# Shaping a helical minibinder for a bacterial DUF4760 protein

The starting design is a 63-residue minibinder whose two helices lie against a largely helical surface of a bacterial DUF4760 domain-containing protein. Every structure and binding outcome here is a computed prediction, not a measurement.

Target sequence: MDISLGTIDWTAISAITSFLMTVAAFATIYSSVRQNKKSRELQIKLLRQQQAQQKLDDMIANIMTICQNMNPFHVFEYSSKLVNNKFTEEDRQILETLTIDNYYNKTNLTIQTNRLGNYESAKPLLNRLQQIDQDYGFWSSTVSALFQMIHSPELSNPLIGMAINQMISDMANRCLKIAPQYQSAISEITNQNSTVVEKAKKMLNIFQPEITRHIQQQQMVLNKELTEFVQYEQTRIDKLIE

Starting binder: SLKARERRLEREVKELKKKLKSMEKFLMSQGKPSGKDLNEWADLIFEYNAVKFMLRRVEEALQ

Here is the predicted structure of the unmutated complex.
């Protein structure tokens, strides 16, 4: 079942967080029954468990923020506005905000990648985050560059035209891996005697829903991989009291 | 402070602008730049724009 536009299934993520809080509360209650035997050693173990739980909760929150900031609905929305020449000054301000958020998101991802690298159980999650970041980053950068090219008509620098031509080639290659049925449409667009901007708009128009769907599908796989990581690490944390 | 953040962003914008200009000279001298080099240059433009937008936000906050 596909979940609605704009977000990953946050119900599954919320349920994971609630489960972790419930397990931590139960472990705490059960532990206090045993305190009469070795209270000081138990308090040290409980403190270590609480510190490990807080660290895990912080990592989960940061990963969820990273996923929210790679929102495929934004890619679809601004691709559509770009293709249909429907950008306003308000849209420019929002696009600038998204550019800043994406920049911070890349920094946060680097930090969390280093933190997750210490967990063997996090390897699938790490690989998925990097894959989603590459796909989202490519698409958001392409939309941003095309927006700037269209709305800065003093493009006398031949490097900008060459860079957009490279983006069209890269877009075609990525999109054919996802949706190979478009081979003939891509060939037609590539061979047209038209401007680089018009070719890029046609490519965006064809591929924006497929790229959006692809990122959403990867985010669904990420949710499963996050669940597995959290379940594994929560079990390890619960055993610290034992 | 906000003023210290403004100065830091101004330096970063200047540094990124220098990198962009230097890479533009290199790419223009190549005749036929590689796609890899063009993508790297586009990544620098993205970074420059992000820092420029951040600086504008700080400047507006200081008004």
């Amino acid at each position: 079942m596909d979940i609605s536009l704009g977000t990953i299934d946050w119900t599954a993520i919320s349920a994971i967080t609630s489960f972790l809080m419930t397990v931590a509360a139960f472990a705490t209650i059960y532990s206090s029954v045993r305190q009469n035997k070795k209270s000081r050693e138990l308090q040290i173990k409980l403190l270590r468990q609480q510190q490990a739980q807080q660290k895990l909760d912080d990592m989960i929150a940061n990963i969820m923020t990273i996923c929210q900031n790679m929102n495929p609905f934004h890619v679809f929305e601004y691709s559509s506005k770009l293709v249909n020449n429907k950008f306003t000054e308000e849209d420019r301000q929002i696009l600038e905000t998204l550019t800043i958020d994406n920049y911070y998101n890349k920094t946060n991802l680097t930090i969390q990648t280093n933190r997750l690298g210490n967990y063997e159980s996090a390897k699938p999650l790490l690989n998925r985050l990097q894959q989603i970041d590459q796909d989202y980053g490519f698409w958001s950068s392409t939309v941003s560059a095309l927006f700037q090219m269209i709305h800065s008509p003093e493009l006398s620098n031949p490097l900008i035209g060459m860079a957009i031509n490279q983006m069209i080639s890269d877009m075609a290659n990525r999109c054919l891996k996802i949706a190979p049925q478009y081979q003939s449409a891509i060939s037609e667009i590539t061979n047209q005697n038209s401007t680089v901007v018009e070719k890029a708009k046609k490519m965006l128009n064809i591929f924006q829903p497929e790229i959006t769907r692809h990122i959403q599908q990867q985010q669904m796989v990420l949710n499963k991989e996050l669940t597995e990581f959290v379940q594994y690490e929560q079990t390890r944390i619960d055993k610290l009291i034992e | 402070s906000l003023k210290a953040r403004e100065r830091r962003l101004e330096r970063e914008v200047k540094e990124l602008k220098k990198k962009l200009k230097s890479m533009e000279k290199f790419l223009m001298s190549q005749g036929k730049p590689s796609g890899k080099d063009l993508n790297e240059w586009a990544d620098l433009i993205f970074e420059y724009n992000a820092v420029k937008f951040m600086l504008r936000r700080v400047e507006e906050a200081l008004q």

The binder's second helix supplies most of the interface. At one end, L38 and W41 meet a mostly nonpolar target patch spanning L159 to Q166. Midway, N49 hydrogen-bonds to target Q148. Farther along, F53 and M54 rest against target I100, and R56 forms a salt bridge with target E96.

## 1. N39->F + W41->Y

How does N39->F + W41->Y look for binding? Promising: predicted binding improves.

On the second helix, N39 hydrogen-bonds to target D170, whereas F39 lies against F138, Q166, M167 and D170. Y41 keeps tryptophan's contacts with target L159 and I160, loses A163 and adds a hydrogen bond to N157. Broader packing or the new bond could explain the gain. Both substitutions carry forward.

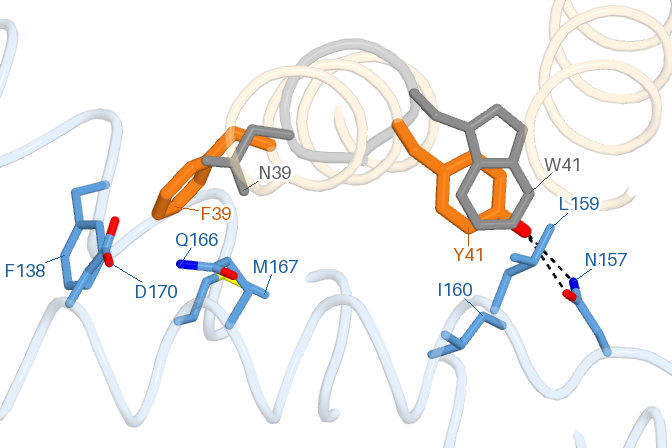
N39->F + W41->Y near target F138, N157 and M167, with old side chains gray, new ones orange and target residues blue. The close-ups each come from a single predicted structure, whose polar contacts are dashed; the text follows the consensus of the predictions, so the two can differ.

## 2. E12->V + F53->L

Is E12->V + F53->L an upgrade over the best design so far? No, it is a large predicted downgrade.

First-helix E12 only grazes target Y103, while F53 covers E96, T99 and I100. Losing the aromatic ring is the likelier cause, but this variant cannot be placed reliably on the target, so its contacts are unknown.

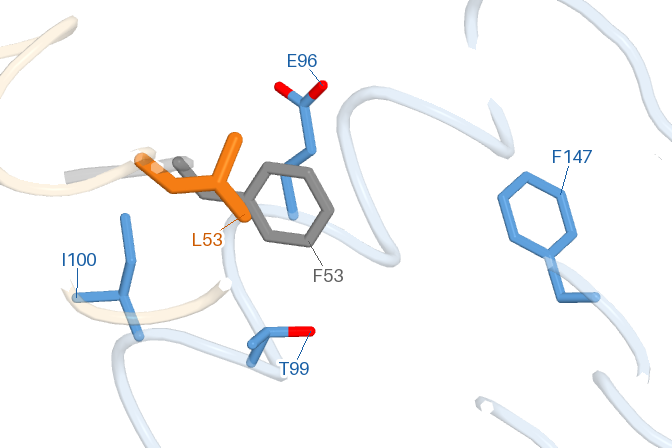
F53->L beside target E96, T99, I100 and F147.

## 3. P33->E + I45->T

Suppose P33->E + I45->T were present. Would the binder be poorer? Yes, it is predicted to be much poorer.

Loop position 33 touches target M162 either way, but second-helix T45 loses isoleucine's light contact with Q148 and I160. Y41's hydrogen bond to target N157 also disappears. Removing proline may loosen the loop, and polar threonine may suit I160 poorly.

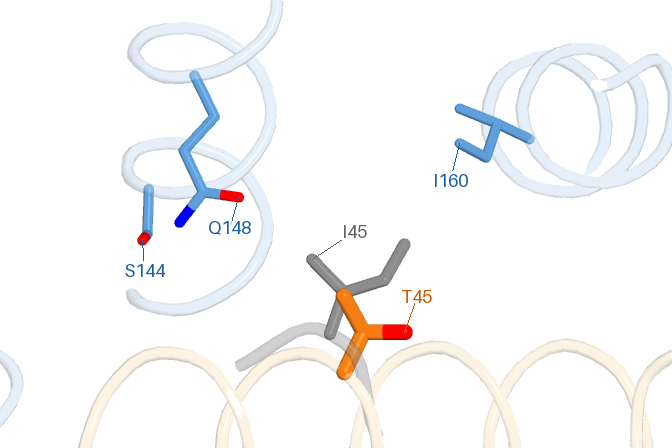
I45->T near target S144, Q148 and I160.

## 4. P33->M + L38->F

How does binding look with P33->M + L38->F? Poor; it is expected to deteriorate.

M33 adds target A163 to its M162 contact, and F38 trades M162 for M167. Meanwhile, binder F39 loses target Q166 and M167, and Y41 loses its bond to N157. The larger side chains may be displacing useful neighbors.

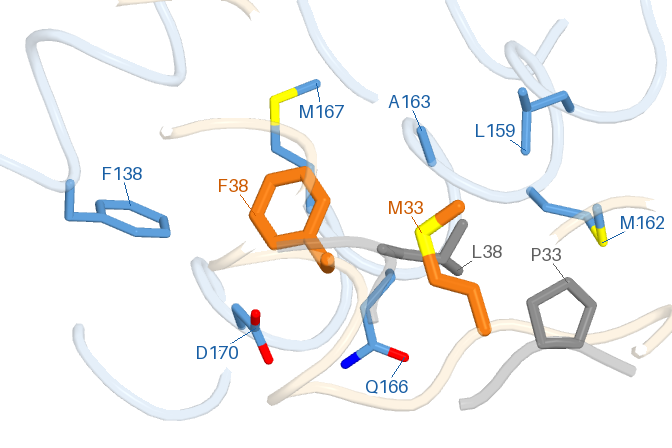
P33->M + L38->F around target M162, A163, Q166 and M167.

## 5. F39->Y + F46->N + A50->L

Would F39->Y + F46->N + A50->L be an upgrade? No, it is a computed downgrade.

Y39 gains a hydrogen bond to target D170 but leaves F138. In mid-helix, F46 spans target T99, N102, Y103 and K106, whereas N46 meets only Q148. L50 gives up alanine's contacts with target T99 and Y103 and merely brushes L82. The binder shifts, suggesting that a large ring at 46 and a small residue at 50 help seat it.

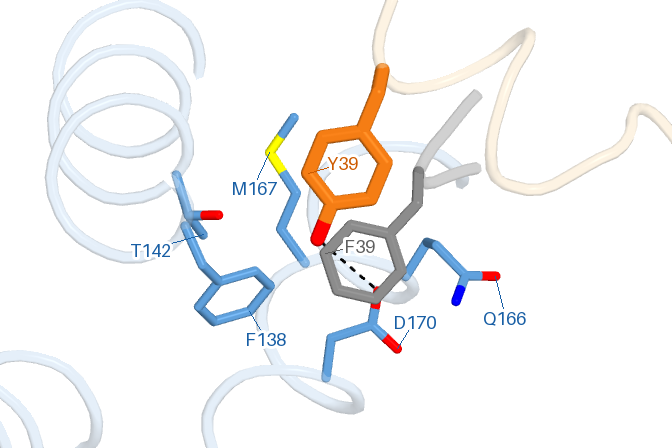
F39->Y beside target F138, Q166, M167 and D170.

## 6. V51->H

If V51->H were present, would this be a poorer binder? No, the prediction is for a better one.

Both valine and histidine at this second-helix position lean on target Y103. Histidine's flat, polar ring may suit the tyrosine better, though the contacts alone do not explain the gain. H51 joins the best design so far.

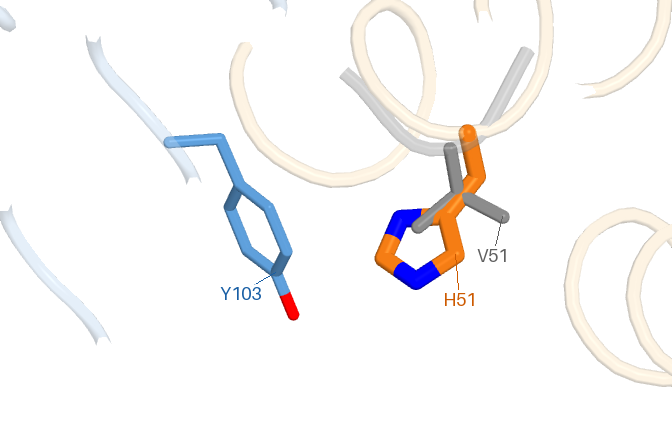
V51->H next to target Y103.

## 7. A42->L

How does A42->L look for binding? Unremarkable, with predicted binding about unchanged.

On the second helix, A42 skims target A145, M149 and M167, while leucine sits against A163 and M167. However, binder L38 loses target Q166 and F46 loses S144, so the gains and losses may cancel. The best design so far keeps alanine.

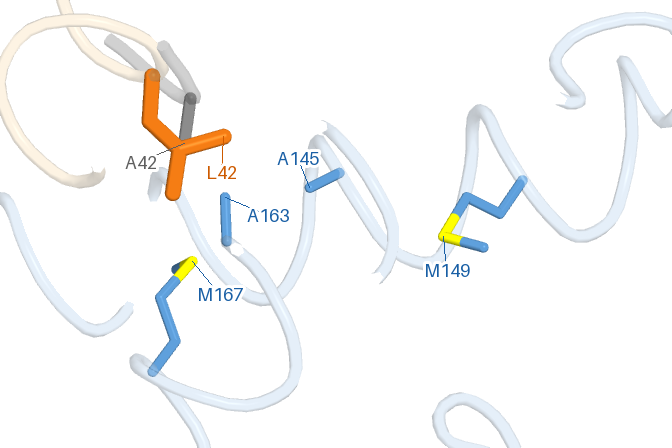
A42->L among target A145, M149, A163 and M167.

## 8. P33->L + I45->F

Does P33->L + I45->F improve on the best design so far? No, modelled binding drops sharply.

L33 retains the loop's contact with target M162, and position 45 switches from target M149 to I160. The ring may fit awkwardly, or the loop may need proline's rigidity. As in variant 3, the two positions change together, so their effects cannot be separated.

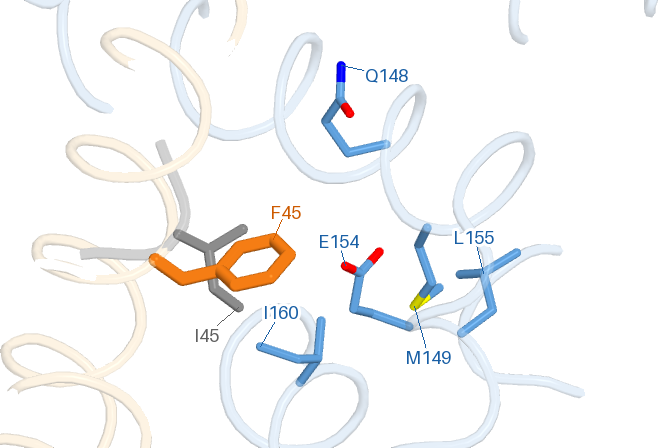
I45->F near target Q148, M149, L155 and I160.

## 9. Y48->R

Suppose the binder carried Y48->R. Would it bind more weakly? Yes, according to the prediction.

Second-helix Y48 has no lasting contact with the target, and arginine scarcely reaches target Q148. The contacts offer little explanation, although tyrosine might support the binder's own fold.

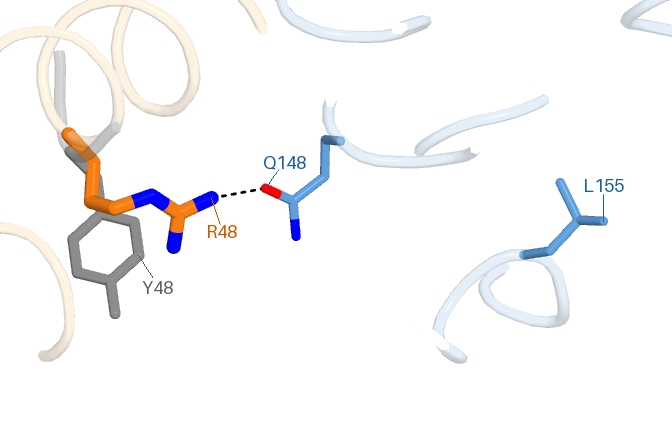
Y48->R near target Q148 and L155.

## 10. N49->S + F53->M + R57->G

What is the outlook for N49->S + F53->M + R57->G? Very poor; predicted binding deteriorates greatly.

N49 and R57 hydrogen-bond to target Q148 and T97 respectively, and both F53 and R57 touch target I100. No dependable arrangement emerges for the variant. Serine may be too short, methionine lacks the flat ring, and glycine removes a side chain while tending to weaken helices.

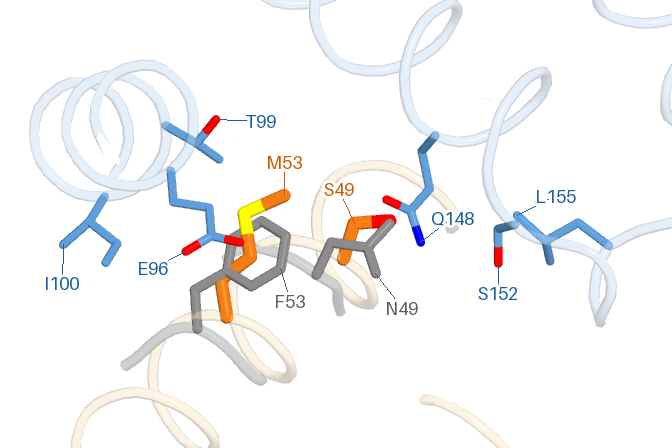
N49->S + F53->M with target E96, T99, I100 and Q148.

## 11. M54->L

Is M54->L an upgrade? No, it is a steep downgrade in computed binding.

Late in the second helix, M54 nestles among target I100, Y103 and Y104. Leucine keeps I100 and Y104 but loses Y103. Both side chains are nonpolar, so shape probably matters: flexible, unbranched methionine can reach where leucine cannot. Binder R56 also ends up near target R92, another positive charge.

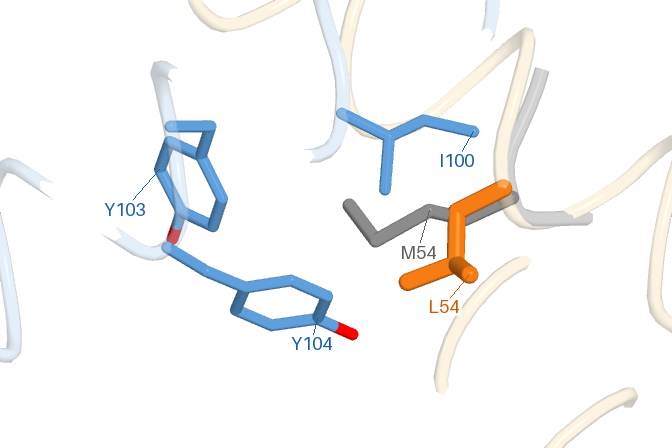
M54->L against target I100, Y103 and Y104.

## 12. K18->A

Would K18->A make a poorer binder? No, it is predicted to be about as good as before.

Neither residue at this first-helix position engages the target steadily, which fits the neutral result. Elsewhere, binder R57 gains a salt bridge to target E96, perhaps offsetting R56's approach to target R92. K18 stays.

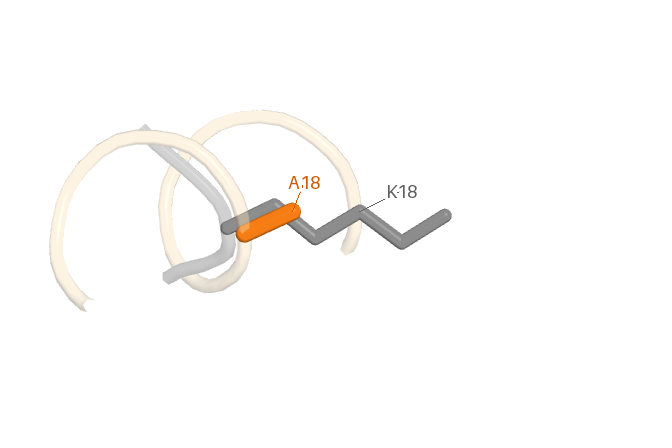
K18->A, with no target residue close enough to draw.

## 13. S22->E + L38->W + A42->L

How does S22->E + L38->W + A42->L look? Promising, with stronger binding predicted.

First-helix position 22 stays out of the interface. W38 keeps leucine's contacts with target M162, A163 and Q166 and adds L159, while L42 replaces alanine's glancing contacts with packing against A163 and M167. Binder I45 gains target I160, F53 gains F147, and N49 adds a hydrogen bond to S144, although binder L27 and P33 lose contacts.

Since A42->L alone is neutral, the gain plausibly involves tryptophan's broad ring, perhaps together with L42; a role for E22 cannot be excluded. All three carry forward.

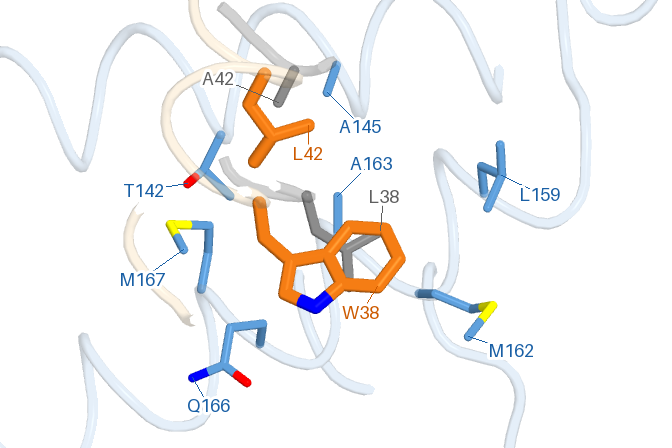
L38->W + A42->L beside target L159, M162, A163, Q166 and M167.

## 14. M28->L + F53->P + R56->Y

Is M28->L + F53->P + R56->Y a step up from the best design so far? No, it is a long step down in predicted binding.

First-helix position 28 still touches target L159. P53 keeps only target E96, losing T99, I100 and F147, and Y56 forfeits the salt bridge to E96. Proline probably distorts the helix too, consistent with the binder's shifted position.

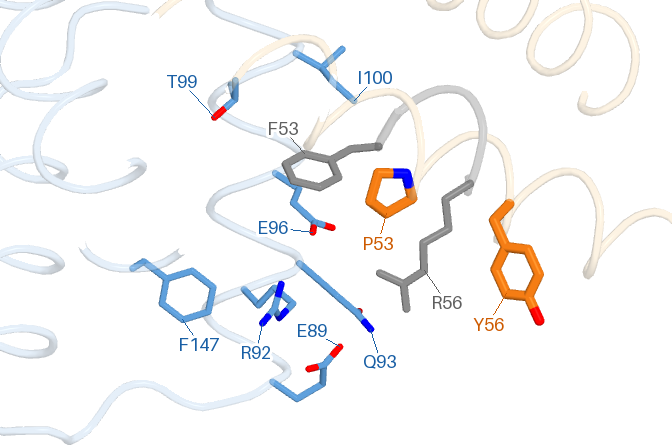
F53->P + R56->Y near target E96, T99, I100 and F147.

## 15. L42->A + F46->H + N49->I

Suppose L42->A + F46->H + N49->I were present. Would binding suffer? Yes, it is expected to suffer badly.

A42 loses target A163. H46 stays against target N102 and Y103 and hydrogen-bonds to the backbone of T99, but leaves S144. I49 touches target Q148 and L155, yet cannot make asparagine's hydrogen bonds to S144 and Q148. New polar contacts, including a salt bridge from binder K52 to target E154, apparently fail to compensate.

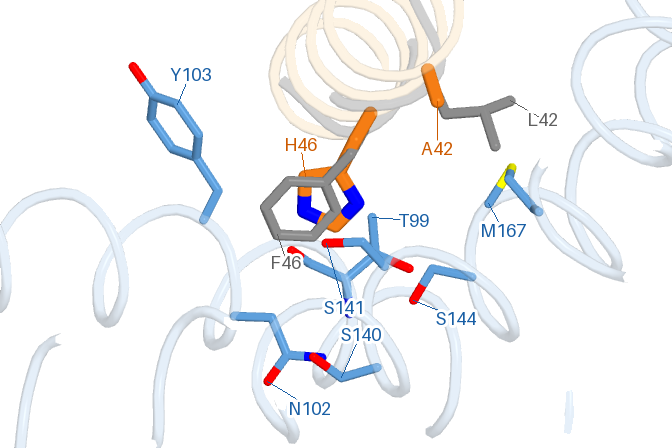
L42->A + F46->H with target T99, N102, Y103, S144 and M167.

## 16. M28->Y + F53->R + M54->Y

How does binding fare with M28->Y + F53->R + M54->Y? Poorly; the computed loss is large.

Y28 maintains contact with target L159. R53 forms salt bridges with target E89 and E96, but approaches positive R92 and abandons T99, I100 and F147. Y54 holds target I100 while losing Y103 and Y104, and the binder moves. Charge pairing seems a poor replacement for fitted nonpolar packing here.

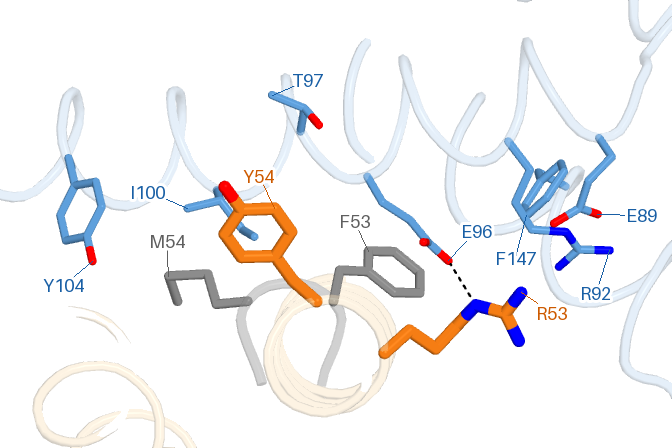
F53->R + M54->Y among target E89, R92, E96, I100 and Y104.

## 17. E24->Y + N49->H

Is E24->Y + N49->H an upgrade? No, it is a major predicted downgrade.

First-helix E24 hydrogen-bonds to target N157 and touches L159, while N49 bonds to S144 and Q148. Bulkier rings may disrupt either polar site, but the variant's placement is too uncertain to say which.

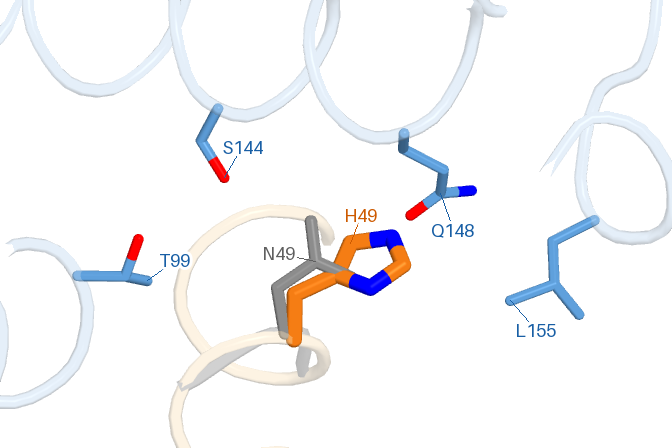
N49->H near target S144 and Q148, with the variant laid onto the earlier design's pose.

## What this target wants from a binder

The best design overall is variant 13, which carries S22->E + L38->W + N39->F + W41->Y + A42->L + V51->H. Its interface is modelled with confidence, and it is predicted to bind far better than the starting design.

Final binder: SLKARERRLEREVKELKKKLKEMEKFLMSQGKPSGKDWFEYLDLIFEYNAHKFMLRRVEEALQ

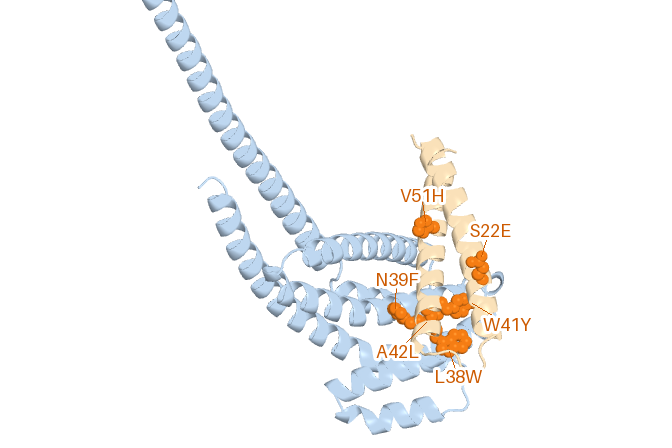
The final complex, with the target pale blue, the binder pale orange and side chains that differ from the start as orange spheres.

The predictions favor a second helix with two nonpolar patches around a polar center. At one end, large side chains at 38, 39, 41 and 42 cover target F138, L159, I160, A163 and M167. In the center, a compact asparagine at 49 hydrogen-bonds to target S144 and Q148. Aromatic F46, small A50 and the ring of H51 gather around target Y103. At the far end, aromatic F53 and flexible M54 cover target I100 and its neighbors, while R56 and R57 supply polar contacts to E96 and T97.

The predictions argue most directly against leucine at 54 and arginine at 48, each tested alone. Variants that replace P33, I45, F46, N49 or F53 also fare worse, though always with other substitutions present. Proline and glycine are best kept out of the contact helix, and extra hydrogen bonds or salt bridges appear not to repay the loss of well-fitted packing around target I100 and Y103.